Scientist: The target is small ribosomal subunit protein uS14, from Chrysomeloidea.

Target sequence: MNQDERFSNHVRLFCQGYNLTIRPNGEIVGTDNNTDPDSLIEIKSGGNVSLVRLLGIHSNLYVCFDYNGQLYGESDPTNEGTIFKESFSGSYNTYQTTMHSKGWFIGLKKSGQAKEGYRTKDGQKSVRFLPIRFKTRACSNRHGLIRKYGLNLCRQCFREYASDIGFKKLD

Starting minibinder: SLNLSPEEEDYAYKKIEENVKRLIDFIEERGGKATIDEFFDKYGDEYSPLEKEFLWMIYKAVKKRGMTFDDYKEILKILR

A model of the two together, with the target as the first chain:
Amino acid sequence: MNQDERFSNHVRLFCQGYNLTIRPNGEIVGTDNNTDPDSLIEIKSGGNVSLVRLLGIHSNLYVCFDYNGQLYGESDPTNEGTIFKESFSGSYNTYQTTMHSKGWFIGLKKSGQAKEGYRTKDGQKSVRFLPIRFKTRACSNRHGLIRKYGLNLCRQCFREYASDIGFKKLD
Amino acid sequence: SLNLSPEEEDYAYKKIEENVKRLIDFIEERGGKATIDEFFDKYGDEYSPLEKEFLWMIYKAVKKRGMTFDDYKEILKILR
């Protein structure tokens, strides 16, 4: 667990089968394309302990709630709707707006659409995000059997995964 | 990543195989209709984020492409 935290700040946030995505036009959706550049997110400080802003690295837009409970991509990080309280429960993260009296969470519907803030609450699967570390290398495999099943997996990626499991056991 | 001893590698590969088998069996026992969310509701606290990401990949291969555990074992021979 002695990892360099600089790379751990770049994640994809996975919920309900989709990665949270901020399109350049400001639309927030889920994508099932694991390599979509619009789903790369930098977690930035929100000013205090446990407060964050979520920056779409490619779009250069922050995840933001408007006052009507709609998620959108915001260019101005000083907008109060860009600040979220990050909480941990097991392996999942939740992101709750700090806008006064709203209590809304970032969420994705089963369809992959952004969930309206006023329909969210703690404990819902739709607001629980699994952080996935940024991968530094494109992973491909030309072997017919692996391609047949749509696996995005090579020997080196598999070995790295196995190494993480083996190292964890020794702790 | 650290290089693993032979014992650490064996443990890691067996654990990955056990995780995959558990998921595939879970799906098969439910007529092929189980969701990954149902699986993680039951077992998810046992898994790290990386393990869950891997299991999502396996789930998609099983549900969308018909991969079996025997197919996975053949793939494992390629990957090891």
């Amino acid at each position: 667990m002695n990892q360099d935290e600089r790379f751990s700040n770049h994640v994809r946030l996975f919920c309900q089968g989709y990665n949270l995505t901020i399109r350049p036009n400001g639309e927030i959706v889920g994508t099932d394309n694991n390599t979509d550049p619009d789903s790369l997110i930098e977690i930035k400080s929100g000013g205090n302990v446990s407060l964050v802003r979520l920056l779409g690295i490619h779009s250069n837009l922050y995840v933001c709630f408007d006052y009507n409970g709609q998620l959108y991509g915001e260019s101005d990080p000083t907008n109060e709707g860009t600040i979220f309280k990050e909480s941990f429960s097991g392996s999942y993260n939740t992101y709750q707006t700090t806008m006064h009296s709203k209590g809304w969470f970032i969420g994705l519907k089963k369809s992959g659409q952004a969930k309206e803030g006023y329909r969210t609450k703690d404990g819902q699967k739709s607001v629980r995000f699994l952080p996935i570390r940024f991968k530094t290398r494109a992973c491909s495999n030309r072997h017919g059997l692996i391609r047949k099943y749509g696996l995005n997996l090579c020997r080196q990626c598999f070995r790295e995964y196995a190494s993480d499991i083996g190292f964890k056991k020794l702790d | 990543s650290l290089n693993l001893s032979p014992e650490e590698e064996d443990y890691a590969y067996k654990k990955i195989e056990e995780n995959v088998k558990r998921l595939i069996d879970f799906i098969e026992e439910r007529g092929g209709k189980a969701t990954i969310d149902e699986f993680f509701d039951k077992y998810g606290d046992e898994y790290s984020p990386l393990e869950k990401e891997f299991l999502w990949m396996i789930y998609k291969a099983v549900k969308k492409r018909g991969m079996t555990f025997d197919d996975y074992k053949e793939i494992l021979k390629i990957l090891r």

Colleague: All structures and binding effects here, however plausible, are computed rather than measured.

Scientist: The first trial is Y47L+M57A+I78S. Binder Tyr47 has no steady contact, Met57 rests on target Leu151 and Leu153, and Ile78 on target His143, Leu145 and Ile146. Does binding increase, decrease or stay unchanged?

Colleague: Predicted binding decreases, and the variant has no reliable placement on the target. Shrinking Met57 and Ile78 probably strips hydrophobic contact, though no edit is tested alone.

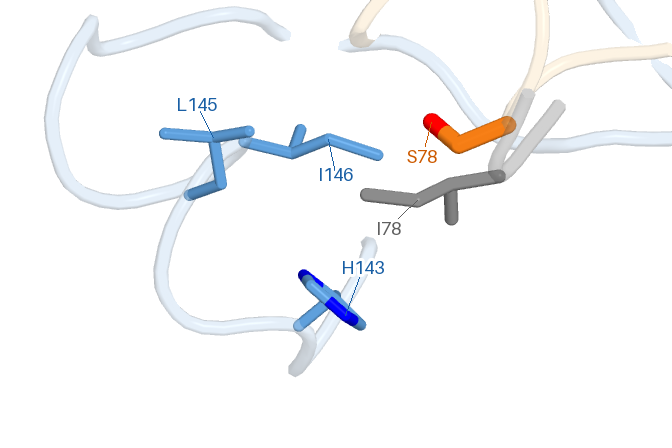
I78S laid onto the earlier pose near target His143, Leu145 and Ile146, with the old side chain gray, the new one orange and target residues blue. Throughout, dashed lines are the polar contacts of just the one model drawn; the text counts only contacts that most of the models share.

Scientist: Next is E9R+D41N+S48A. Binder Glu9 and Asp41 form salt bridges with target Arg159 and Lys125, respectively, and Ser48 grazes target Lys168. Is binding tightened or loosened?

Colleague: Seemingly neither, in the prediction. Both bridges disappear, while Ala48 settles against Lys168. The bridges may be worth little, or the new contact may compensate. The starting design stays.

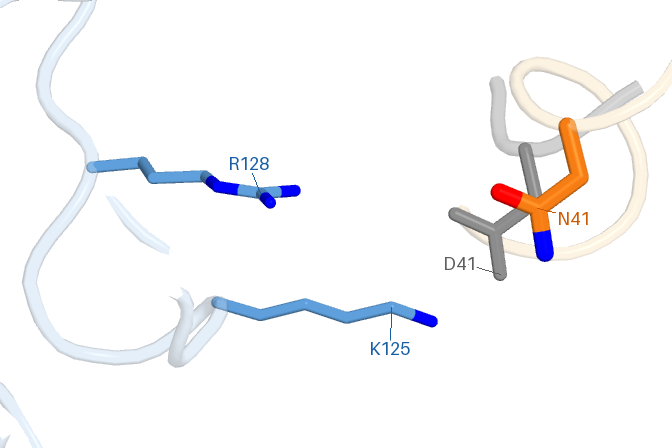
D41N beside target Lys125 and Arg128.

Scientist: Binder Asp71 lies against target Tyr149 and hydrogen-bonds to it. Does D71E favour or disfavour binding?

Colleague: It is predicted to do neither and isn't kept. Glu71 makes the same contacts, so either length of acid seems to serve, although binder Ile75 loses Tyr149.

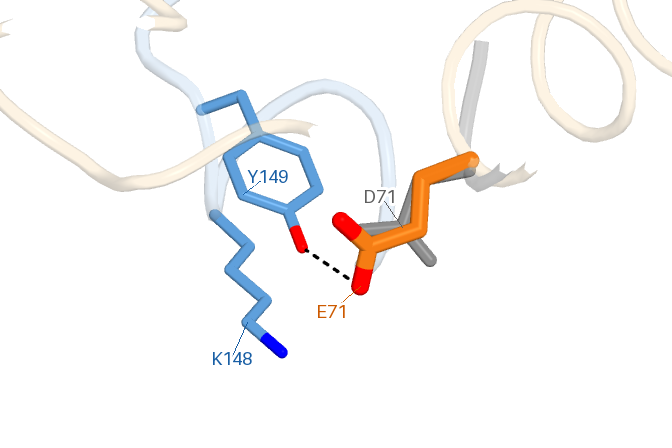
D71E beside target Lys148 and Tyr149.

Scientist: Binder Glu53, in helix 3, touches target Ile132. Where does E53Q land relative to the running best?

Colleague: Above it in predicted binding, so it becomes the running best. Gln53 keeps Ile132, adds target Phe14 and hydrogen-bonds to target Asn19 and Asn34. Binder Lys60 also reaches the backbone of target Gly17. An amide both donates and accepts hydrogen bonds, and probably suits this partly hydrophobic site better than a charge.

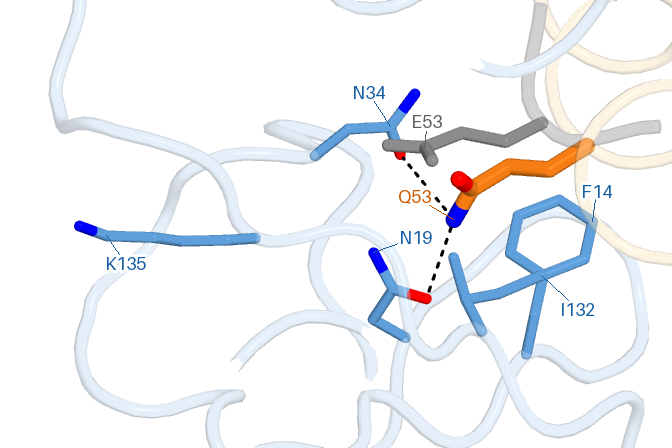
E53Q among target Phe14, Asn19, Asn34 and Ile132.

Scientist: Take F54Y+R65T+I75F. Binder Phe54 meets target Phe158 and Tyr161, Arg65 touches target Tyr149 and bonds to the Lys148 backbone, and Ile75 contacts target Leu145, Ile146 and Leu151. Is strength sacrificed?

Colleague: No, predicted strength is preserved, and the running best stands. Tyr54 keeps its partners, Thr65 bonds to the Tyr149 backbone, and Phe75 spreads to Lys148, Tyr149 and Leu153. Binder Asp71 loses its hydrogen bond and Asp41 its salt bridge, so gains and losses may cancel.

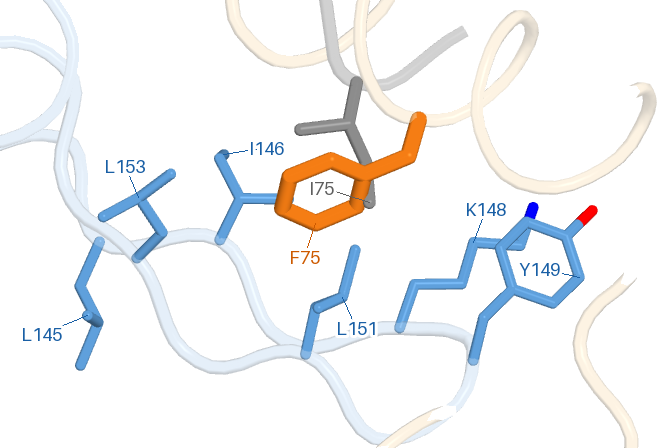
I75F among target Leu145, Ile146, Tyr149, Leu151 and Leu153.

Scientist: In M67Q+I75L+R80Y, binder Met67 starts against target Tyr149, Ile75 against target Leu145, Ile146 and Leu151, and Arg80 bonds through its backbone to target Arg155. Harmful or helpful to the complex?

Colleague: Very harmful, as modelled, with no dependable binding arrangement left. Polar glutamine may cover Tyr149 poorly, but the three edits can't be separated.

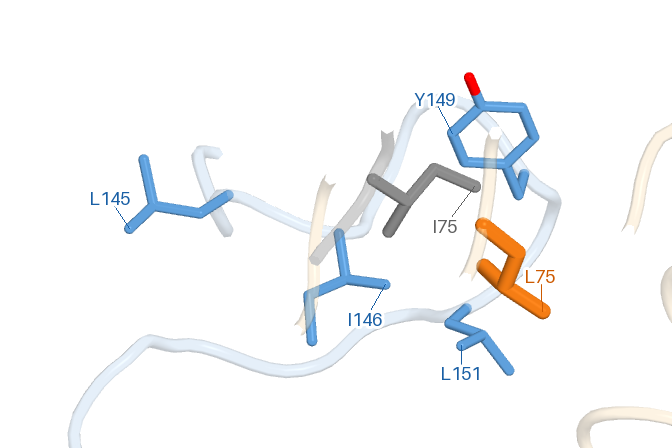
I75L near target Leu145, Ile146, Tyr149 and Leu151.

Scientist: Binder Leu79, in helix 4, nestles among target Ile146, Leu153, Cys154 and Phe158. How would you classify L79A's effect on binding?

Colleague: Predicted binding is essentially unchanged, and the edit isn't kept. Ala79 gives up those contacts and bonds through its backbone to target Arg155, while binder Gln53 gains a hydrogen bond to target Tyr161. Such adjustments may compensate; a well-surrounded residue needn't be essential.

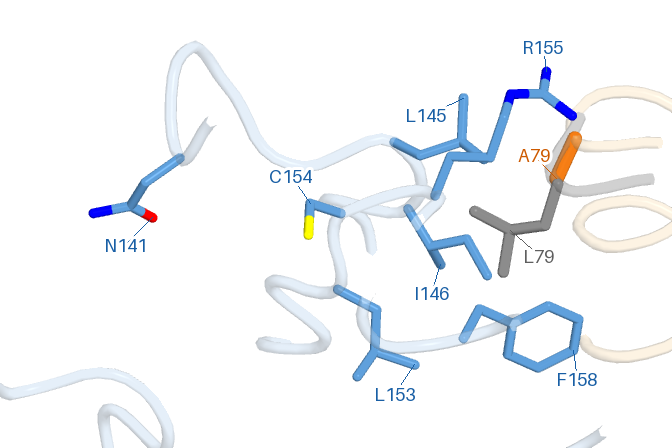
L79A near target Ile146, Leu153, Cys154, Arg155 and Phe158.

Scientist: Now L4W+F54Y+L76K. Binder Leu4 touches target Ser163, Phe54 touches target Phe158 and Tyr161, and Leu76 also meets Phe158. Tighter or looser?

Colleague: Much looser, by the look of the prediction, which finds no convincing docking. F54Y was tolerated in another combination, so suspicion leans toward the bulky Trp4 or the charge of Lys76 beside Phe158.

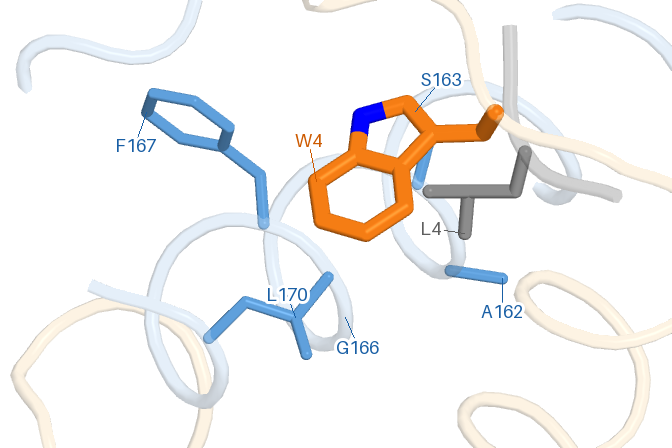
L4W laid onto the earlier pose near target Ala162, Ser163 and Gly166.

Scientist: Consider A12I+K60R+L76A. Binder Ala12 touches target Ala162, Lys60 lies against target Gly17 and bonds to its backbone, and Leu76 meets target Phe158. Does this favour binding?

Colleague: It is predicted to, and becomes the running best. Ile12 extends to target Gly166, Arg60 keeps the backbone bond and reaches target Asp32, and Ala76 still touches Phe158. Better filling at 12 and a positive charge near Asp32 are both plausible contributors.

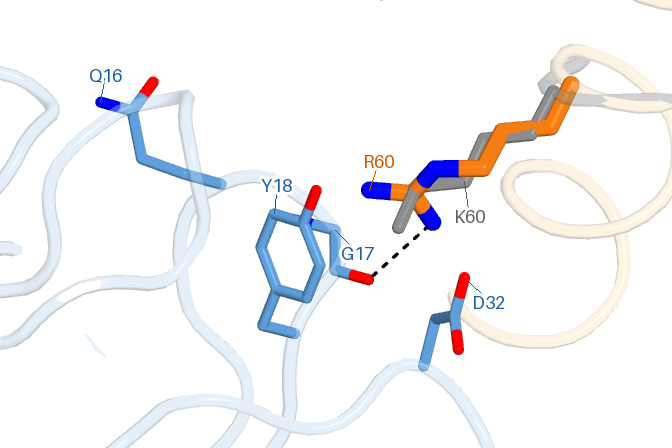
K60R beside target Gly17 and Asp32.

Scientist: Binder Leu50, early in helix 3, leans on target Tyr161 and Asp164. Where does L50R land against the running best?

Colleague: Below it, in the prediction. Arg50 forms a salt bridge with Asp164 but leaves Tyr161. The charge pair apparently can't replace leucine's nonpolar fit.

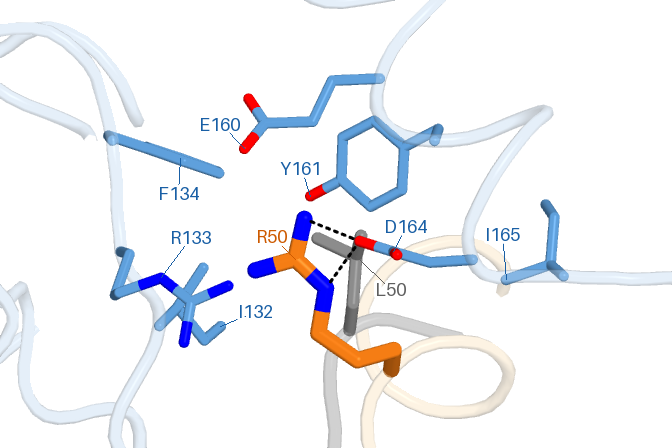
L50R near target Tyr161 and Asp164.

Scientist: Then I12R+D71A+Y72G. Binder Ile12 contacts target Ala162 and Gly166, Asp71 hydrogen-bonds to target Tyr149, and Tyr72 brushes target Phe158. Does this cost binding strength?

Colleague: Yes, a great deal of predicted strength, and the binder shifts. Arg12 bonds to the backbone of target Ser163 and Ile165, Ala71 and Gly72 make no lasting contact, and binder Tyr13 loses Phe158 and Ala162. Arginine may displace helix 1, and glycine may destabilize helix 4.

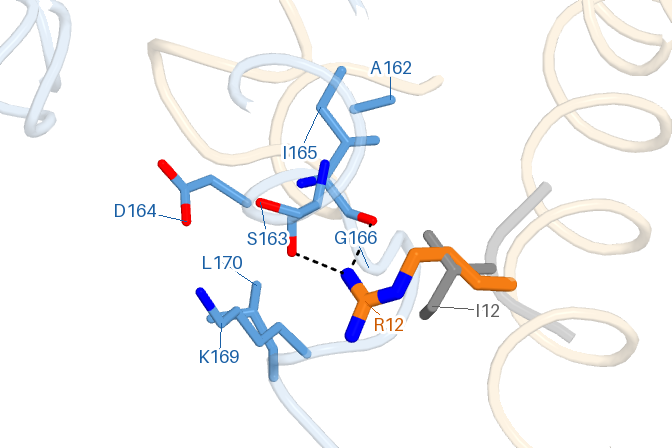
I12R near target Ala162, Ser163, Ile165 and Gly166.

Scientist: What about D37E+L50R+R80Y? Binder Asp37 salt-bridges to target Lys125, Leu50 touches target Tyr161 and Asp164, and Arg80's backbone bonds to target Arg155 and Arg159. Helpful or harmful?

Colleague: Harmful, by prediction. Glu37 loses the bridge and Tyr80 has no stable partner. Arg50 pairs with Asp164 and this time retains Tyr161, so losing that ring contact may not be arginine's whole problem.

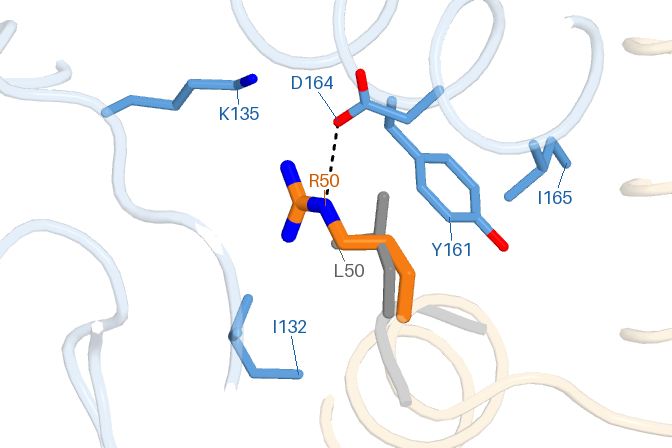
L50R near target Ile132, Tyr161 and Asp164.

Scientist: In Y13I+E51L+R80Q, binder Tyr13 starts on target Phe158 and Ala162, Glu51 touches target Ile165 and salt-bridges to Lys169, and Arg80's backbone bonds to target Arg155 and Arg159. Increased, decreased or unchanged?

Colleague: Computed binding is decreased. Ile13 only skims Ala162, Leu51 keeps just Ile165, and Gln80 just Arg155. Losing the aromatic contact with Phe158 is one likely cost.

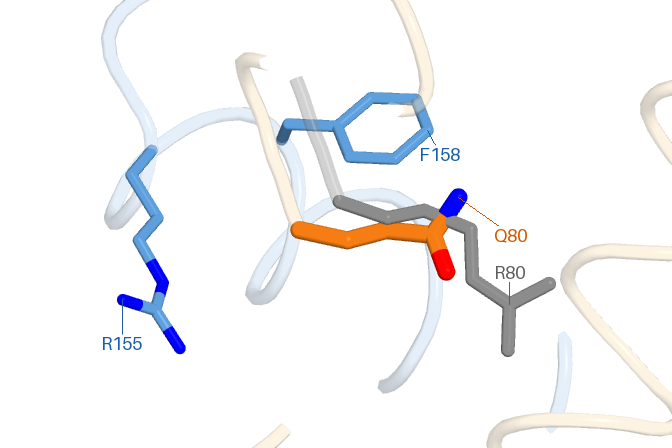
R80Q beside target Arg155 and Phe158.

Scientist: Q53E+R60K+A76L restores three starting residues. Binder Gln53 contacts target Phe14, Asn19, Asn34 and Ile132, Arg60 contacts target Gly17 and Asp32, and Ala76 target Phe158. Is binding tightened or loosened?

Colleague: Greatly loosened, going by the prediction. Glu53 retains only Ile132, Lys60 hardly reaches Gly17, and Leu76 still meets Phe158. The lost hydrogen bonds probably matter, and Ile12 alone doesn't appear to sustain the earlier gains.

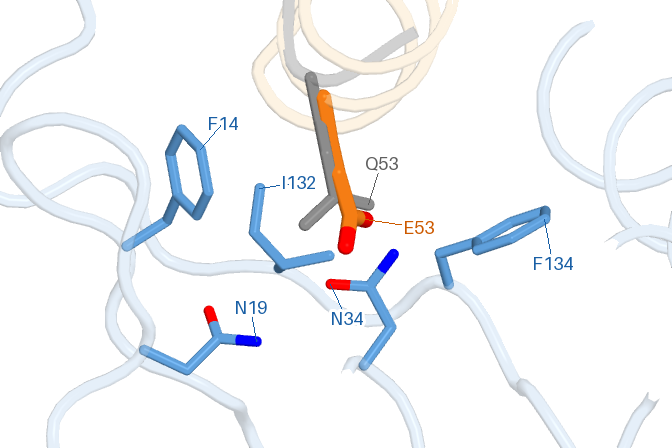
Q53E among target Phe14, Asn19, Asn34 and Ile132.

Scientist: Next, E51N+A61S+R65Y. Binder Glu51 contacts target Ile165 and Lys169, Ala61 touches target Leu151, and Arg65 target Tyr149. Is binding favoured or disfavoured?

Colleague: Strongly favoured, as modelled, making this the running best. Asn51 hydrogen-bonds to target Asp164 and the Phe167 backbone, and binder Ser48 also bonds to Asp164. Ser61 bonds to the Tyr149 backbone, while Tyr65 covers Tyr149 and target Gly150. Short polar side chains may secure both ends of helix 3, though the credit can't be divided.

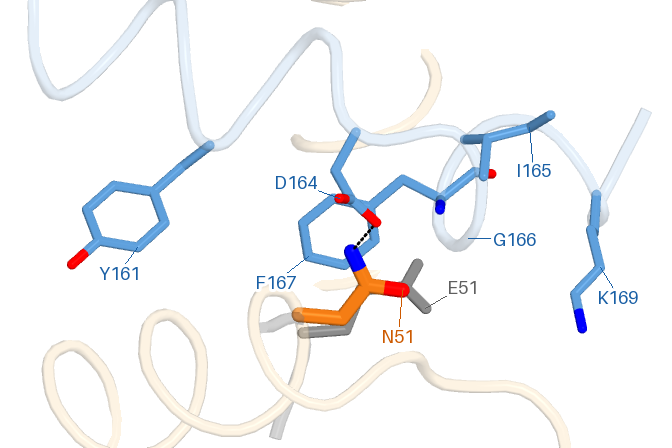
E51N near target Asp164, Gly166, Phe167 and Lys169.

Scientist: Take Y47Q+D71S+R80F. Binder Tyr47 now rests on target Phe167, Asp71 hydrogen-bonds to target Tyr149, and Arg80's backbone to target Arg155. Where does the variant land?

Colleague: Far below the running best in predicted binding. Gln47 leaves Phe167, Ser71 touches Tyr149 without the hydrogen bond, and binder Asn51 loses its bond to target Asp164. Phe80 gains target Phe158, apparently too little to compensate.

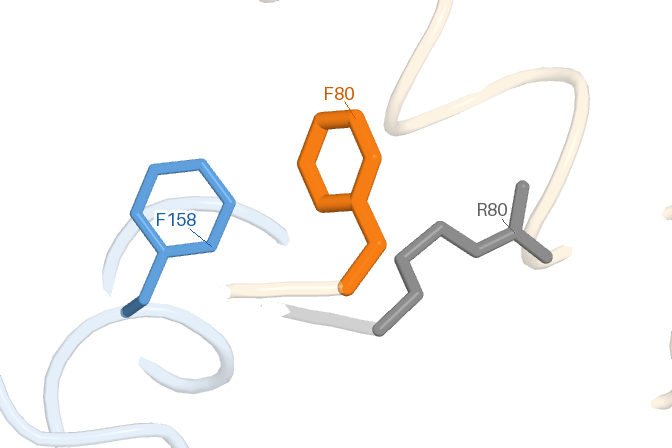
R80F beside target Phe158.

Scientist: Binder Ile58, in helix 3, only just reaches target Leu151. Does I58Y sacrifice binding strength?

Colleague: Yes, heavily, according to the prediction. Tyr58 contacts Leu151 and target Tyr161, but binder Ile16 loses target Phe158 and Asn51 its bond to target Asp164. The larger ring probably crowds its neighbours out of place.

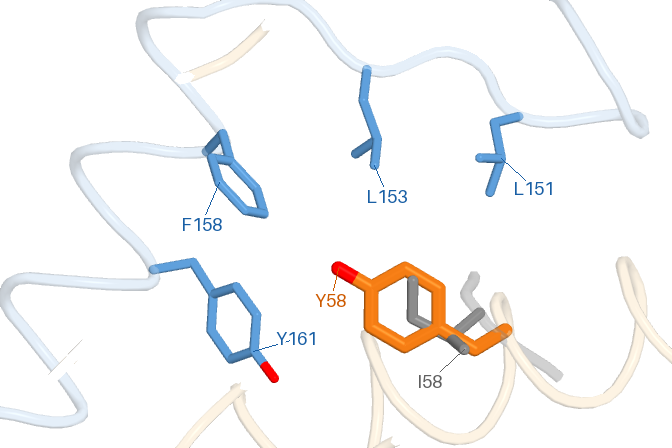
I58Y among target Leu151, Leu153, Phe158 and Tyr161.

Scientist: Binder Arg60 hydrogen-bonds to the backbone of target Gly17. Is R60S harmful or helpful?

Colleague: It is predicted to be very harmful. Ser60 makes no steady contact, binder Gln53 loses its bond to target Tyr161, and binder Ile12 and Ile16 lose contacts too. Serine is presumably too short to anchor this side of the interface.

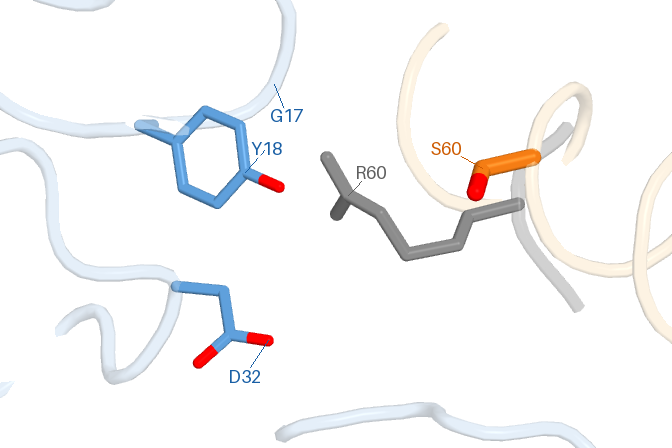
R60S near target Gly17, Tyr18 and Asp32.

Scientist: Which design comes out best overall?

Colleague: The one carrying A12I+E51N+E53Q+K60R+A61S+R65Y+L76A. Its predicted binding is far better than the starting design's, with a confidently modelled interface.

Final sequence: SLNLSPEEEDYIYKKIEENVKRLIDFIEERGGKATIDEFFDKYGDEYSPLNKQFLWMIYRSVKKYGMTFDDYKEIAKILR

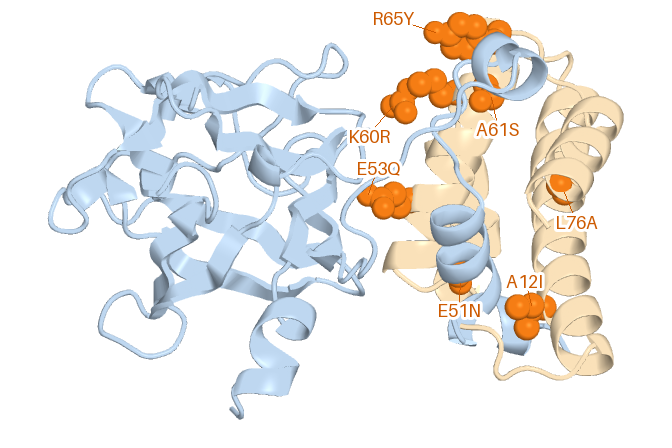
The final complex, with the target pale blue, the binder pale orange and side chains that differ from the start as orange spheres.

Scientist: What does this target want from a binder?

Colleague: The predictions favour a hydrophobic centre bordered by hydrogen bonds. Binder Tyr13, Ile16, Leu50, Phe54 and Met57 cover the target surface around Leu153, Phe158 and Tyr161, while Tyr47 meets target Phe167.

Single edits give the clearest guidance for the binder: glutamine at 53 for target Asn19 and Asn34, a long hydrogen-bond donor such as arginine at 60 for target Gly17, and either acid at 71 for target Tyr149. Asn51, Ser61 and Tyr65 are favoured as a group, as are Ile12, Arg60 and Ala76. Position 79 tolerates alanine.

The predictions argue against arginine at 50, tyrosine at 58 and serine at 60. Less certainly, they discourage charges at 12 or 76 and removing the rings at 13 or 47. A new salt bridge or extra contact is no assurance of stronger predicted binding if it disturbs the existing fit.